Substitutions in a minibinder against a bacterial DUF3467 domain-containing protein

Target sequence: MTEEKEKPKLSPIRIKAKDEILGGVYSNTMIVTHTREEFILDFLAVFPPQGILNSRVIISPGHLKRIVKTLQENMAKYEERFGTIPESPSPEGGAPPQIQA

Starting binder sequence: SENDVVDMAIALSPDAQTKEAKIIVLEYAIGRLKDVIAKSKSPRIKQSAREILAQVQAKLAEVKQ

Computed backbone of the complex, before any changes:
Amino acid sequence: MTEEKEKPKLSPIRIKAKDEILGGVYSNTMIVTHTREEFILDFLAVFPPQGILNSRVIISPGHLKRIVKTLQENMAKYEERFGTIPESPSPEGGAPPQIQA
Amino acid sequence: SENDVVDMAIALSPDAQTKEAKIIVLEYAIGRLKDVIAKSKSPRIKQSAREILAQVQAKLAEVKQ
Repeated sequence: MTEEKEKPKLSPIRIKAKDEILGGVYSNTMIVTHTREEFILDFLAVFPPQGILNSRVIISPGHLKRIVKTLQENMAKYEERFGTIPESPSPEGGAPPQIQA
Repeated sequence: SENDVVDMAIALSPDAQTKEAKIIVLEYAIGRLKDVIAKSKSPRIKQSAREILAQVQAKLAEVKQ
């Protein structure tokens, strides 16, 4: 569907999506890299012995800050309705691995 | 820019916490950093990436033990 002309009392469709994107991609790993000007988020699916980069998103620092806030708010609504999300892994004495420089 | 740096952080779900999955992720991160070093025209970014590369390589060695 490259464009839509017709809805009952219609606004035209302003966002187009290719069908392959609508199914989404799985991710169990994210690597974020930043410079002053941008954040790059690599969403990987890692199932040994293989890993696949399924999505790369490039986001300005200001937009990332708004995204983080939005995700936190939506996560709080989820937990209000369904209970606390257990943080994973629950460390056996340590935090999840994290690499910073 | 003089203040340009690169930084990197990794988030793993529980099904990516195995030794083998960590190795795959760290090797991918090393490849990303080597590519930054090879392609960047900024000496500051190259140096920043080399410092992170050393940290990731050390972590990889620790995980393989």

All structures and outcomes described here come from a model's predictions, and none has been measured.

1. I10Y, T18V, V56F and K59M together make the binder far less likely to bind, by the model. In the starting design, our first reference, binder Ile10 sits in the strand that pairs with the target and rests against target Ile31. Binder Thr18 only grazes the target, and Val56 and Lys59 make no consistent contact. The variant cannot be placed reliably. Tyrosine may be too bulky at position 10, though any of the four could contribute.

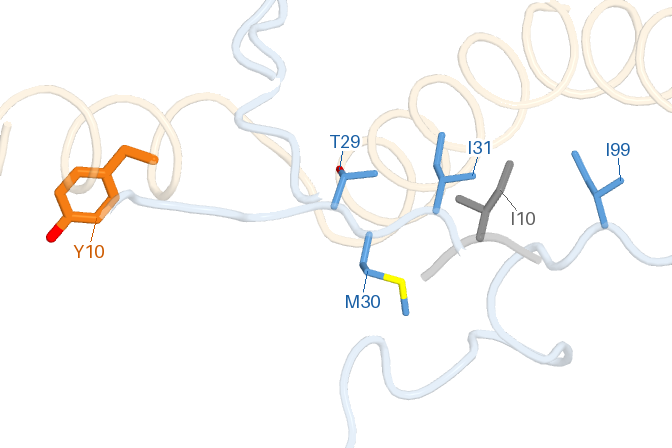
I10Y overlaid on the starting pose near target Met30 and Ile31, with the old side chain gray, the new one orange and target residues blue. Dashes in these pictures mark polar contacts in a single prediction; the text follows the consensus of the predictions, so the two can differ.

2. With D7H, M8L, Q17F and R32D, predicted binding is reduced and the pose becomes uncertain. In the reference, binder Asp7 and Met8 lie against target His34 and Ile31, while Arg32, on the first helix, forms a salt bridge with target Asp42. Putting aspartate there would replace attraction with repulsion, a plausible but unisolated cause.

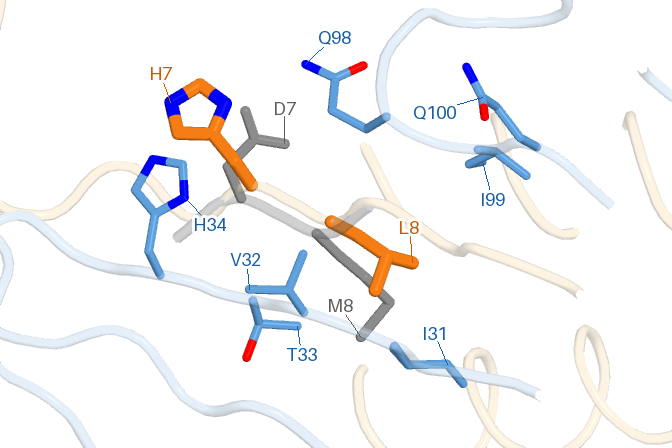
D7H and M8L near target Ile31, Thr33 and His34.

3. V5E with D7G is expected to enhance affinity greatly. In the loop before the binder's strand, Val5 only skims target Arg36, whereas Glu5 forms a salt bridge with it. Gly7 gives up side-chain contact with target His34 but keeps the backbone hydrogen bond. The new charge pair, the removal of an awkward aspartate, or both may explain the gain. This variant becomes the reference.

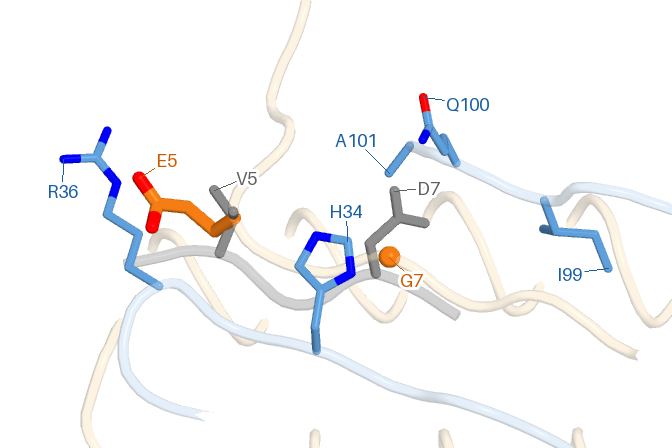
D7G and V5E with target His34 and Arg36.

4. D4Q, E5D, D15E and K59V come out behind in the prediction. Binder Asp5 lacks the salt bridge to target Arg36, perhaps because it is shorter than glutamate, and its backbone bonds to target Ala101 instead. Binder Glu15 preserves the hydrogen bond to target Tyr26, and positions 4 and 59 remain peripheral. Binder Ile24 also loses its contact with target Gln50.

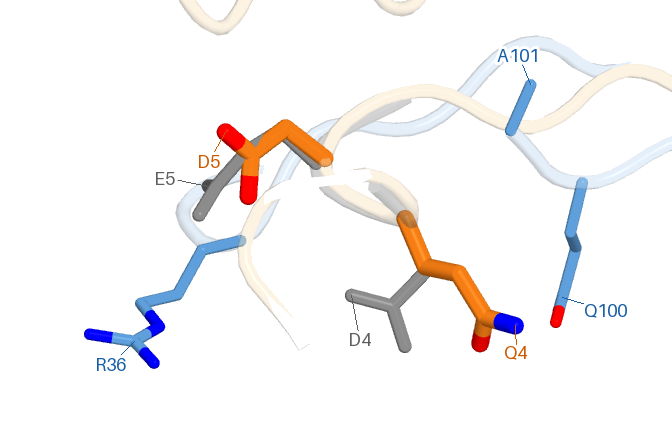
E5D and D4Q near target Arg36, Gln100 and Ala101.

5. Combining I10W, S13A, D15M and A29L sharply reduces predicted binding, and no dependable pose emerges. Tryptophan is much larger than the isoleucine that fits against target Ile31. In the binder's following loop, Ala13 and Met15 cannot make the side-chain hydrogen bonds that serine and aspartate offer target Asn28 and Tyr26. Crowding and lost polar contacts are both reasonable suspects.

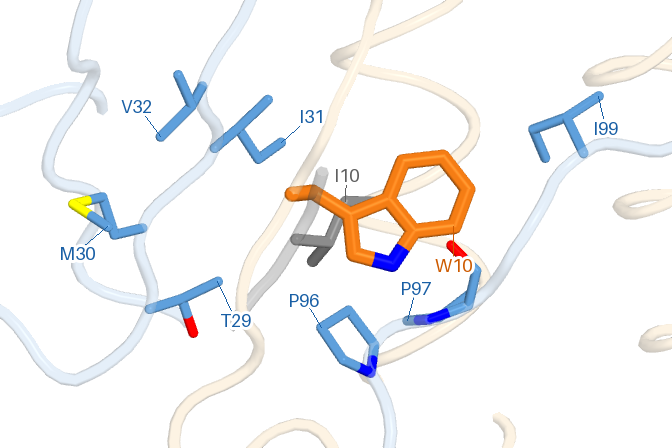
I10W among target Met30, Ile31, Val32 and Pro97.

6. The pair P14H and I52Y is much less likely to bind, by the model. In the reference, binder Pro14 leans on target Ser88, and Ile52, in the second helix, meets target Ile99 and Ala101. The model settles on no clear arrangement for the variant. Histidine may loosen a loop that proline stiffens, or tyrosine may crowd its surroundings.

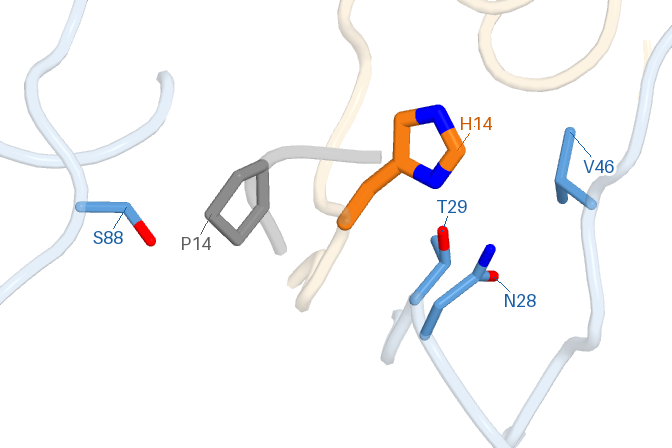
P14H overlaid on the reference pose near target Asn28, Thr29 and Ser88.

7. E5Y, I10V, Q17N and Q55K fall far behind in the prediction. Binder Tyr5 hydrogen-bonds to target His34 and Gln100 but gives up the Arg36 salt bridge. The smaller Val10 still reaches target Ile31, yet loses a backbone bond to target Pro97, and binder Val25 slips off target Val46. Positions 17 and 55 change little. The lost charge pair and looser packing may outweigh the new bonds.

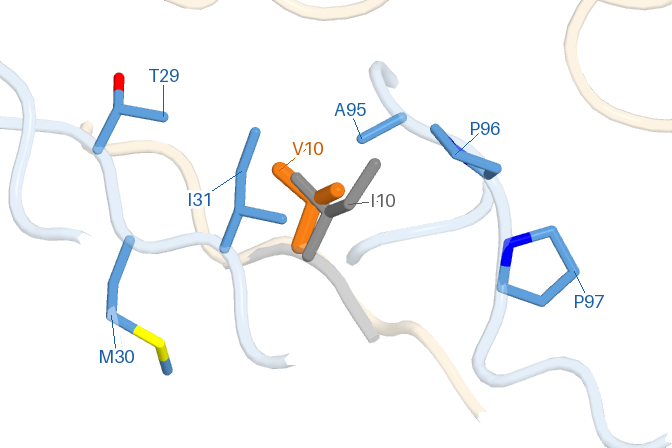
I10V beside target Ile31, Pro96 and Pro97.

8. Predicted binding is improved by V6F, A9S, Q17R and K22I, and all four enter the reference. Binder Phe6 settles against target Thr33, which valine only brushes, and Ser9 keeps the backbone bond to target Val32. The long Arg17 bonds to the backbone of target Pro89 and lies along Pro91, while binder Ile22 reaches target Gly94. Binder Met8 and Arg32 also gain contacts with target Thr33, although Val25 leaves target Ile31. The broader interface may explain the gain, but no single substitution can take the credit.

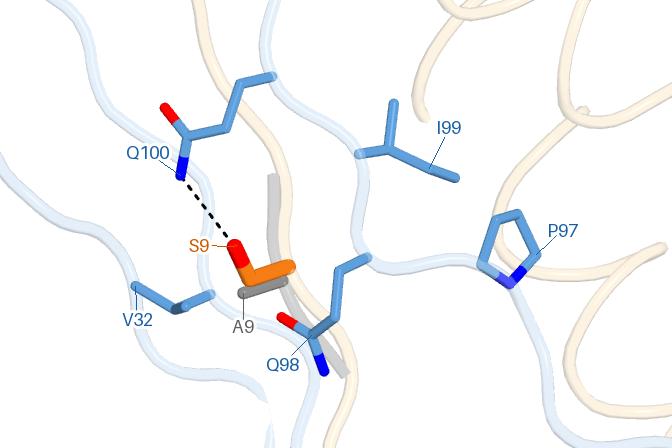
A9S with target Val32, Gln98 and Gln100.

9. G7L plus E20L is expected to reduce affinity substantially. Binder Leu7 keeps the backbone bond to target His34 and adds side-chain contact, while Leu20 meets target Pro48 as glutamate does. Binder Glu5, however, loses its salt bridge to target Arg36, even as Asp4 moves against that residue. A bulky side chain at position 7 may shift this end of the strand.

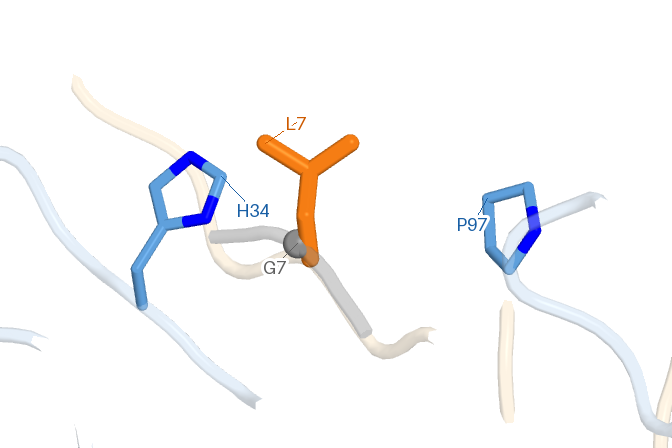
G7L near target His34 and Pro97.

10. R17G and I22E leave the binder less likely to bind, by the model. Binder Gly17 has no side chain to reach target Pro89 or Pro91, and Glu22 contacts target Pro97 in place of Gly94. Binder Ile10 and Ile52 also let go of target Pro96 and Ile99. A weaker hold on the target's C-terminal stretch is a possible explanation.

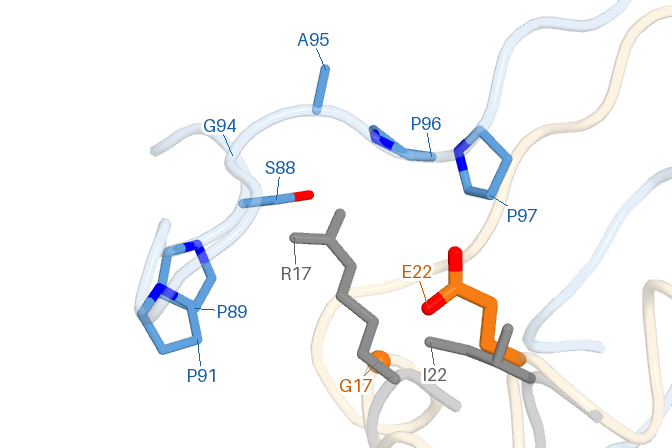
R17G and I22E near target Pro89, Pro91, Gly94 and Pro97.

11. With D15S and I22K, predicted binding is about unchanged, so the reference stays. Binder Ser15 hydrogen-bonds to target Asn28 instead of Tyr26, and the restored Lys22 has no stable partner. The same Pro96 and Ile99 contacts vanish as in variant 10. This suggests that they and binder Ile22 are dispensable, and that the earlier drop owes more to losing Arg17 or introducing Glu22.

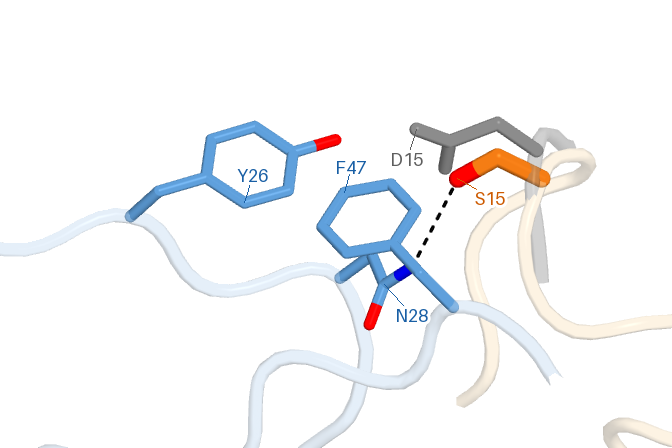
D15S with target Tyr26, Asn28 and Phe47.

12. D4S and A11E come out roughly level with the reference in the prediction and are not kept. Binder Glu11 retains both the backbone bond and the side-chain contact with target Met30, so this strand position appears to have room for more than alanine. New hydrogen bonds from binder Ser4 and Arg17 to the backbone of target Ala101 and Ser90 bring no evident benefit.

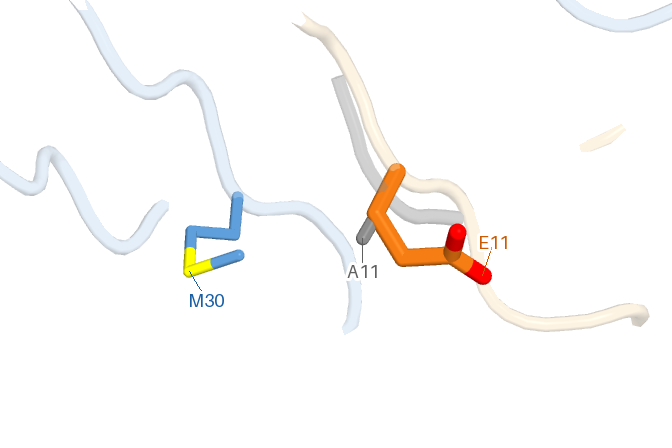
A11E beside target Met30.

13. A large drop in predicted binding follows D4V, E5Q, L12T and A16D. The uncharged Gln5 cannot form the salt bridge with target Arg36, and Val4 only grazes that residue. Binder Thr12 keeps target Thr29 but loses Pro96, and Asp16 lacks alanine's close fit against target Asn28. Binder Ile45 also leaves target Thr35. Contacts thin out at both ends of the strand, so the cause may be shared.

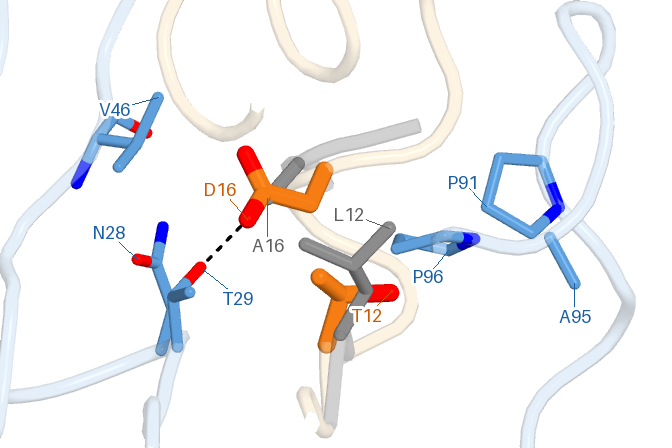
L12T and A16D near target Asn28, Thr29, Val46 and Pro96.

14. S13G with P43K comes out ahead in the prediction and becomes the reference. Binder Gly13 keeps the backbone bond to target Asn28 but sheds serine's side-chain contacts, and Pro14 moves off target Ser88. Position 43, in the second helix, has no lasting target contact either way. The contacts do not explain the gain. Glycine might ease the turn out of the strand, or lysine might suit the helix better than proline.

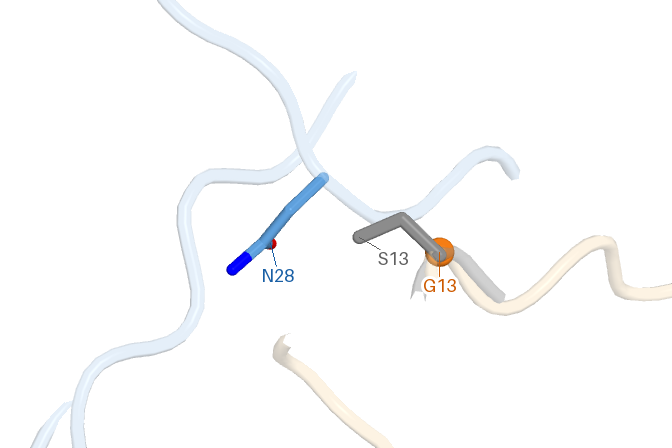
S13G next to target Asn28.

15. A11R and A16D make binding far less likely, by the model. Binder Arg11 holds the backbone bond to target Met30 but loses the side-chain contact. Binder Asp16 trades alanine's fit against target Asn28 for a hydrogen bond to Thr29. Since A16D also appears in variant 13, a charge may be unwelcome in this snug spot, though arginine could contribute too.

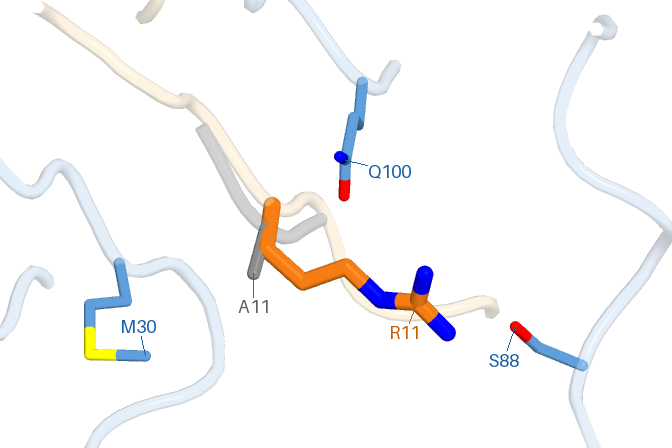
A11R with target Met30, Ser88 and Gln100.

16. M8W and Q55M are expected to reduce affinity greatly. Binder Trp8 keeps methionine's contacts with target Ile31 and Thr33 and adds Ile99, which binder Met55 also now meets closely. With contacts only gained, the drop has no clear explanation. A rigid indole ring may fit less comfortably than flexible methionine.

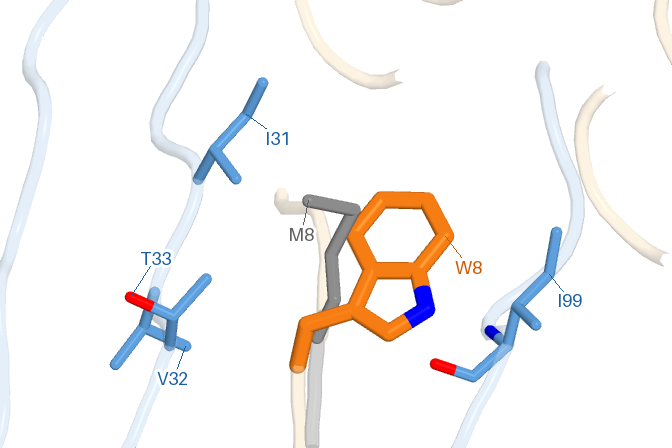
M8W among target Ile31, Thr33 and Ile99.

17. Predicted binding is reduced with G7N, M8I, S9T and I24V. The binder's strand keeps its backbone bonds to target His34 and Val32, and Ile8 still meets target Ile31 and Thr33. On the first helix, binder Val24 touches the same target patch as isoleucine, Val46 and Pro48 to Gln50. New contacts even form with the target's C-terminal stretch. The cause is unclear, though valine may fill the patch less well or asparagine may crowd position 7.

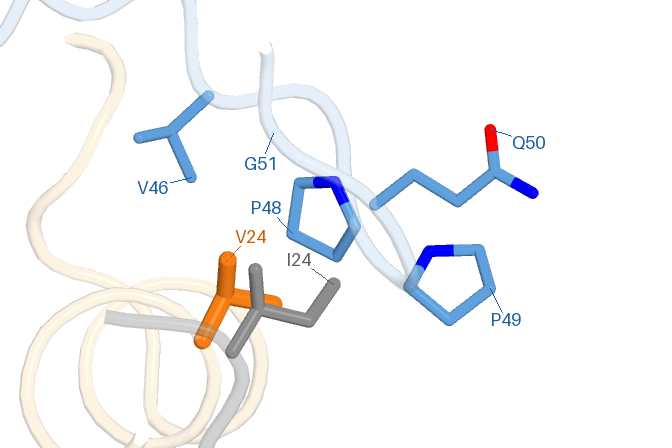
I24V against target Val46, Pro48, Pro49 and Gln50.

18. S9H and E20M make little difference to predicted binding and are not adopted. Binder His9 keeps the backbone bond to target Val32, and Met20 stays against target Pro48. Binder Asp4 and Glu5 gain hydrogen bonds to target Arg36 and His34 without apparent effect. Tolerance of a hydrophobic residue at position 20 hints that G7L is the more harmful substitution in variant 9.

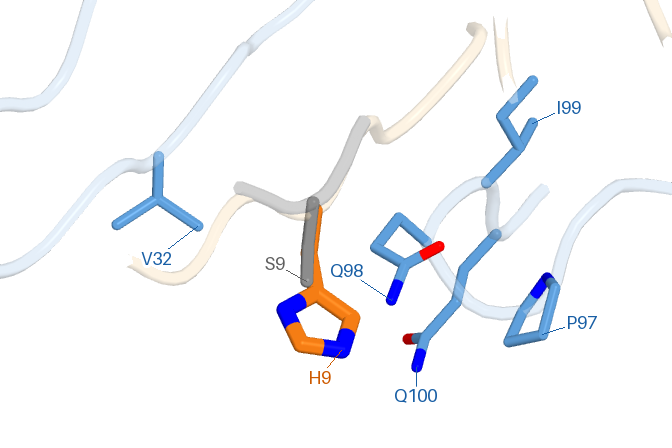
S9H near target Val32, Gln98 and Gln100.

The best design overall is variant 14, which carries V5E, V6F, D7G, A9S, S13G, Q17R, K22I and P43K. It comes out far ahead of the start in the prediction, with a confidently modelled interface.

Final binder sequence: SENDEFGMSIALGPDARTKEAIIIVLEYAIGRLKDVIAKSKSKRIKQSAREILAQVQAKLAEVKQ

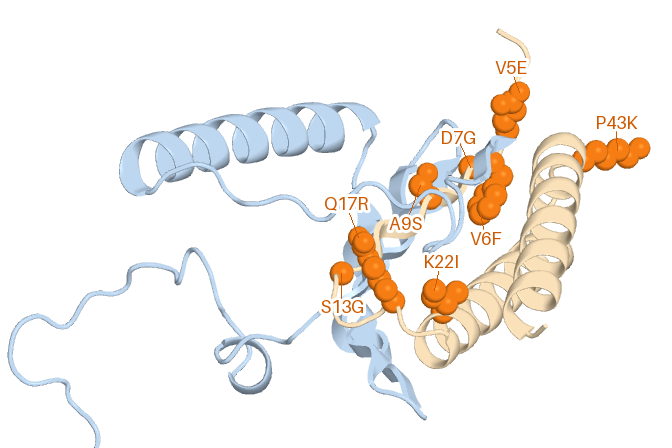
The final complex, with the target pale blue, the binder pale orange and side chains that differ from the start as orange spheres.

The predictions favor a binder strand whose positions 7, 9, 11 and 13 make backbone hydrogen bonds to target His34, Val32, Met30 and Asn28. Glycine is the favored residue at 7, while 9 tolerates histidine and 11 glutamate. Medium-sized hydrophobic side chains, Met8 and Ile10, cover target Ile31, with Phe6 against target Thr33. Ahead of the strand, an acidic residue should face target Arg36. Glu5 makes that salt bridge in earlier references, and Asp4 makes it in the final model.

In the binder's following loop, the predictions favor a small polar residue at 15 near target Tyr26 and Asn28, alanine at 16, and arginine at 17 reaching target Pro89. On the first helix, Ala21, Ile24 and Val25 cover the target patch around Val46 and Pro48, while Tyr28 and Arg32 pair with target Asp42. Binder Tyr28 is never varied, so its role rests on contacts alone.

The substitutions to avoid, each seen only in combination, are large aromatics at 8 or 10, valine at 10, larger residues at 7, replacement of Glu5, and aspartate at 16 or 32. Extra contacts with the target's last few residues do not reliably improve predicted binding.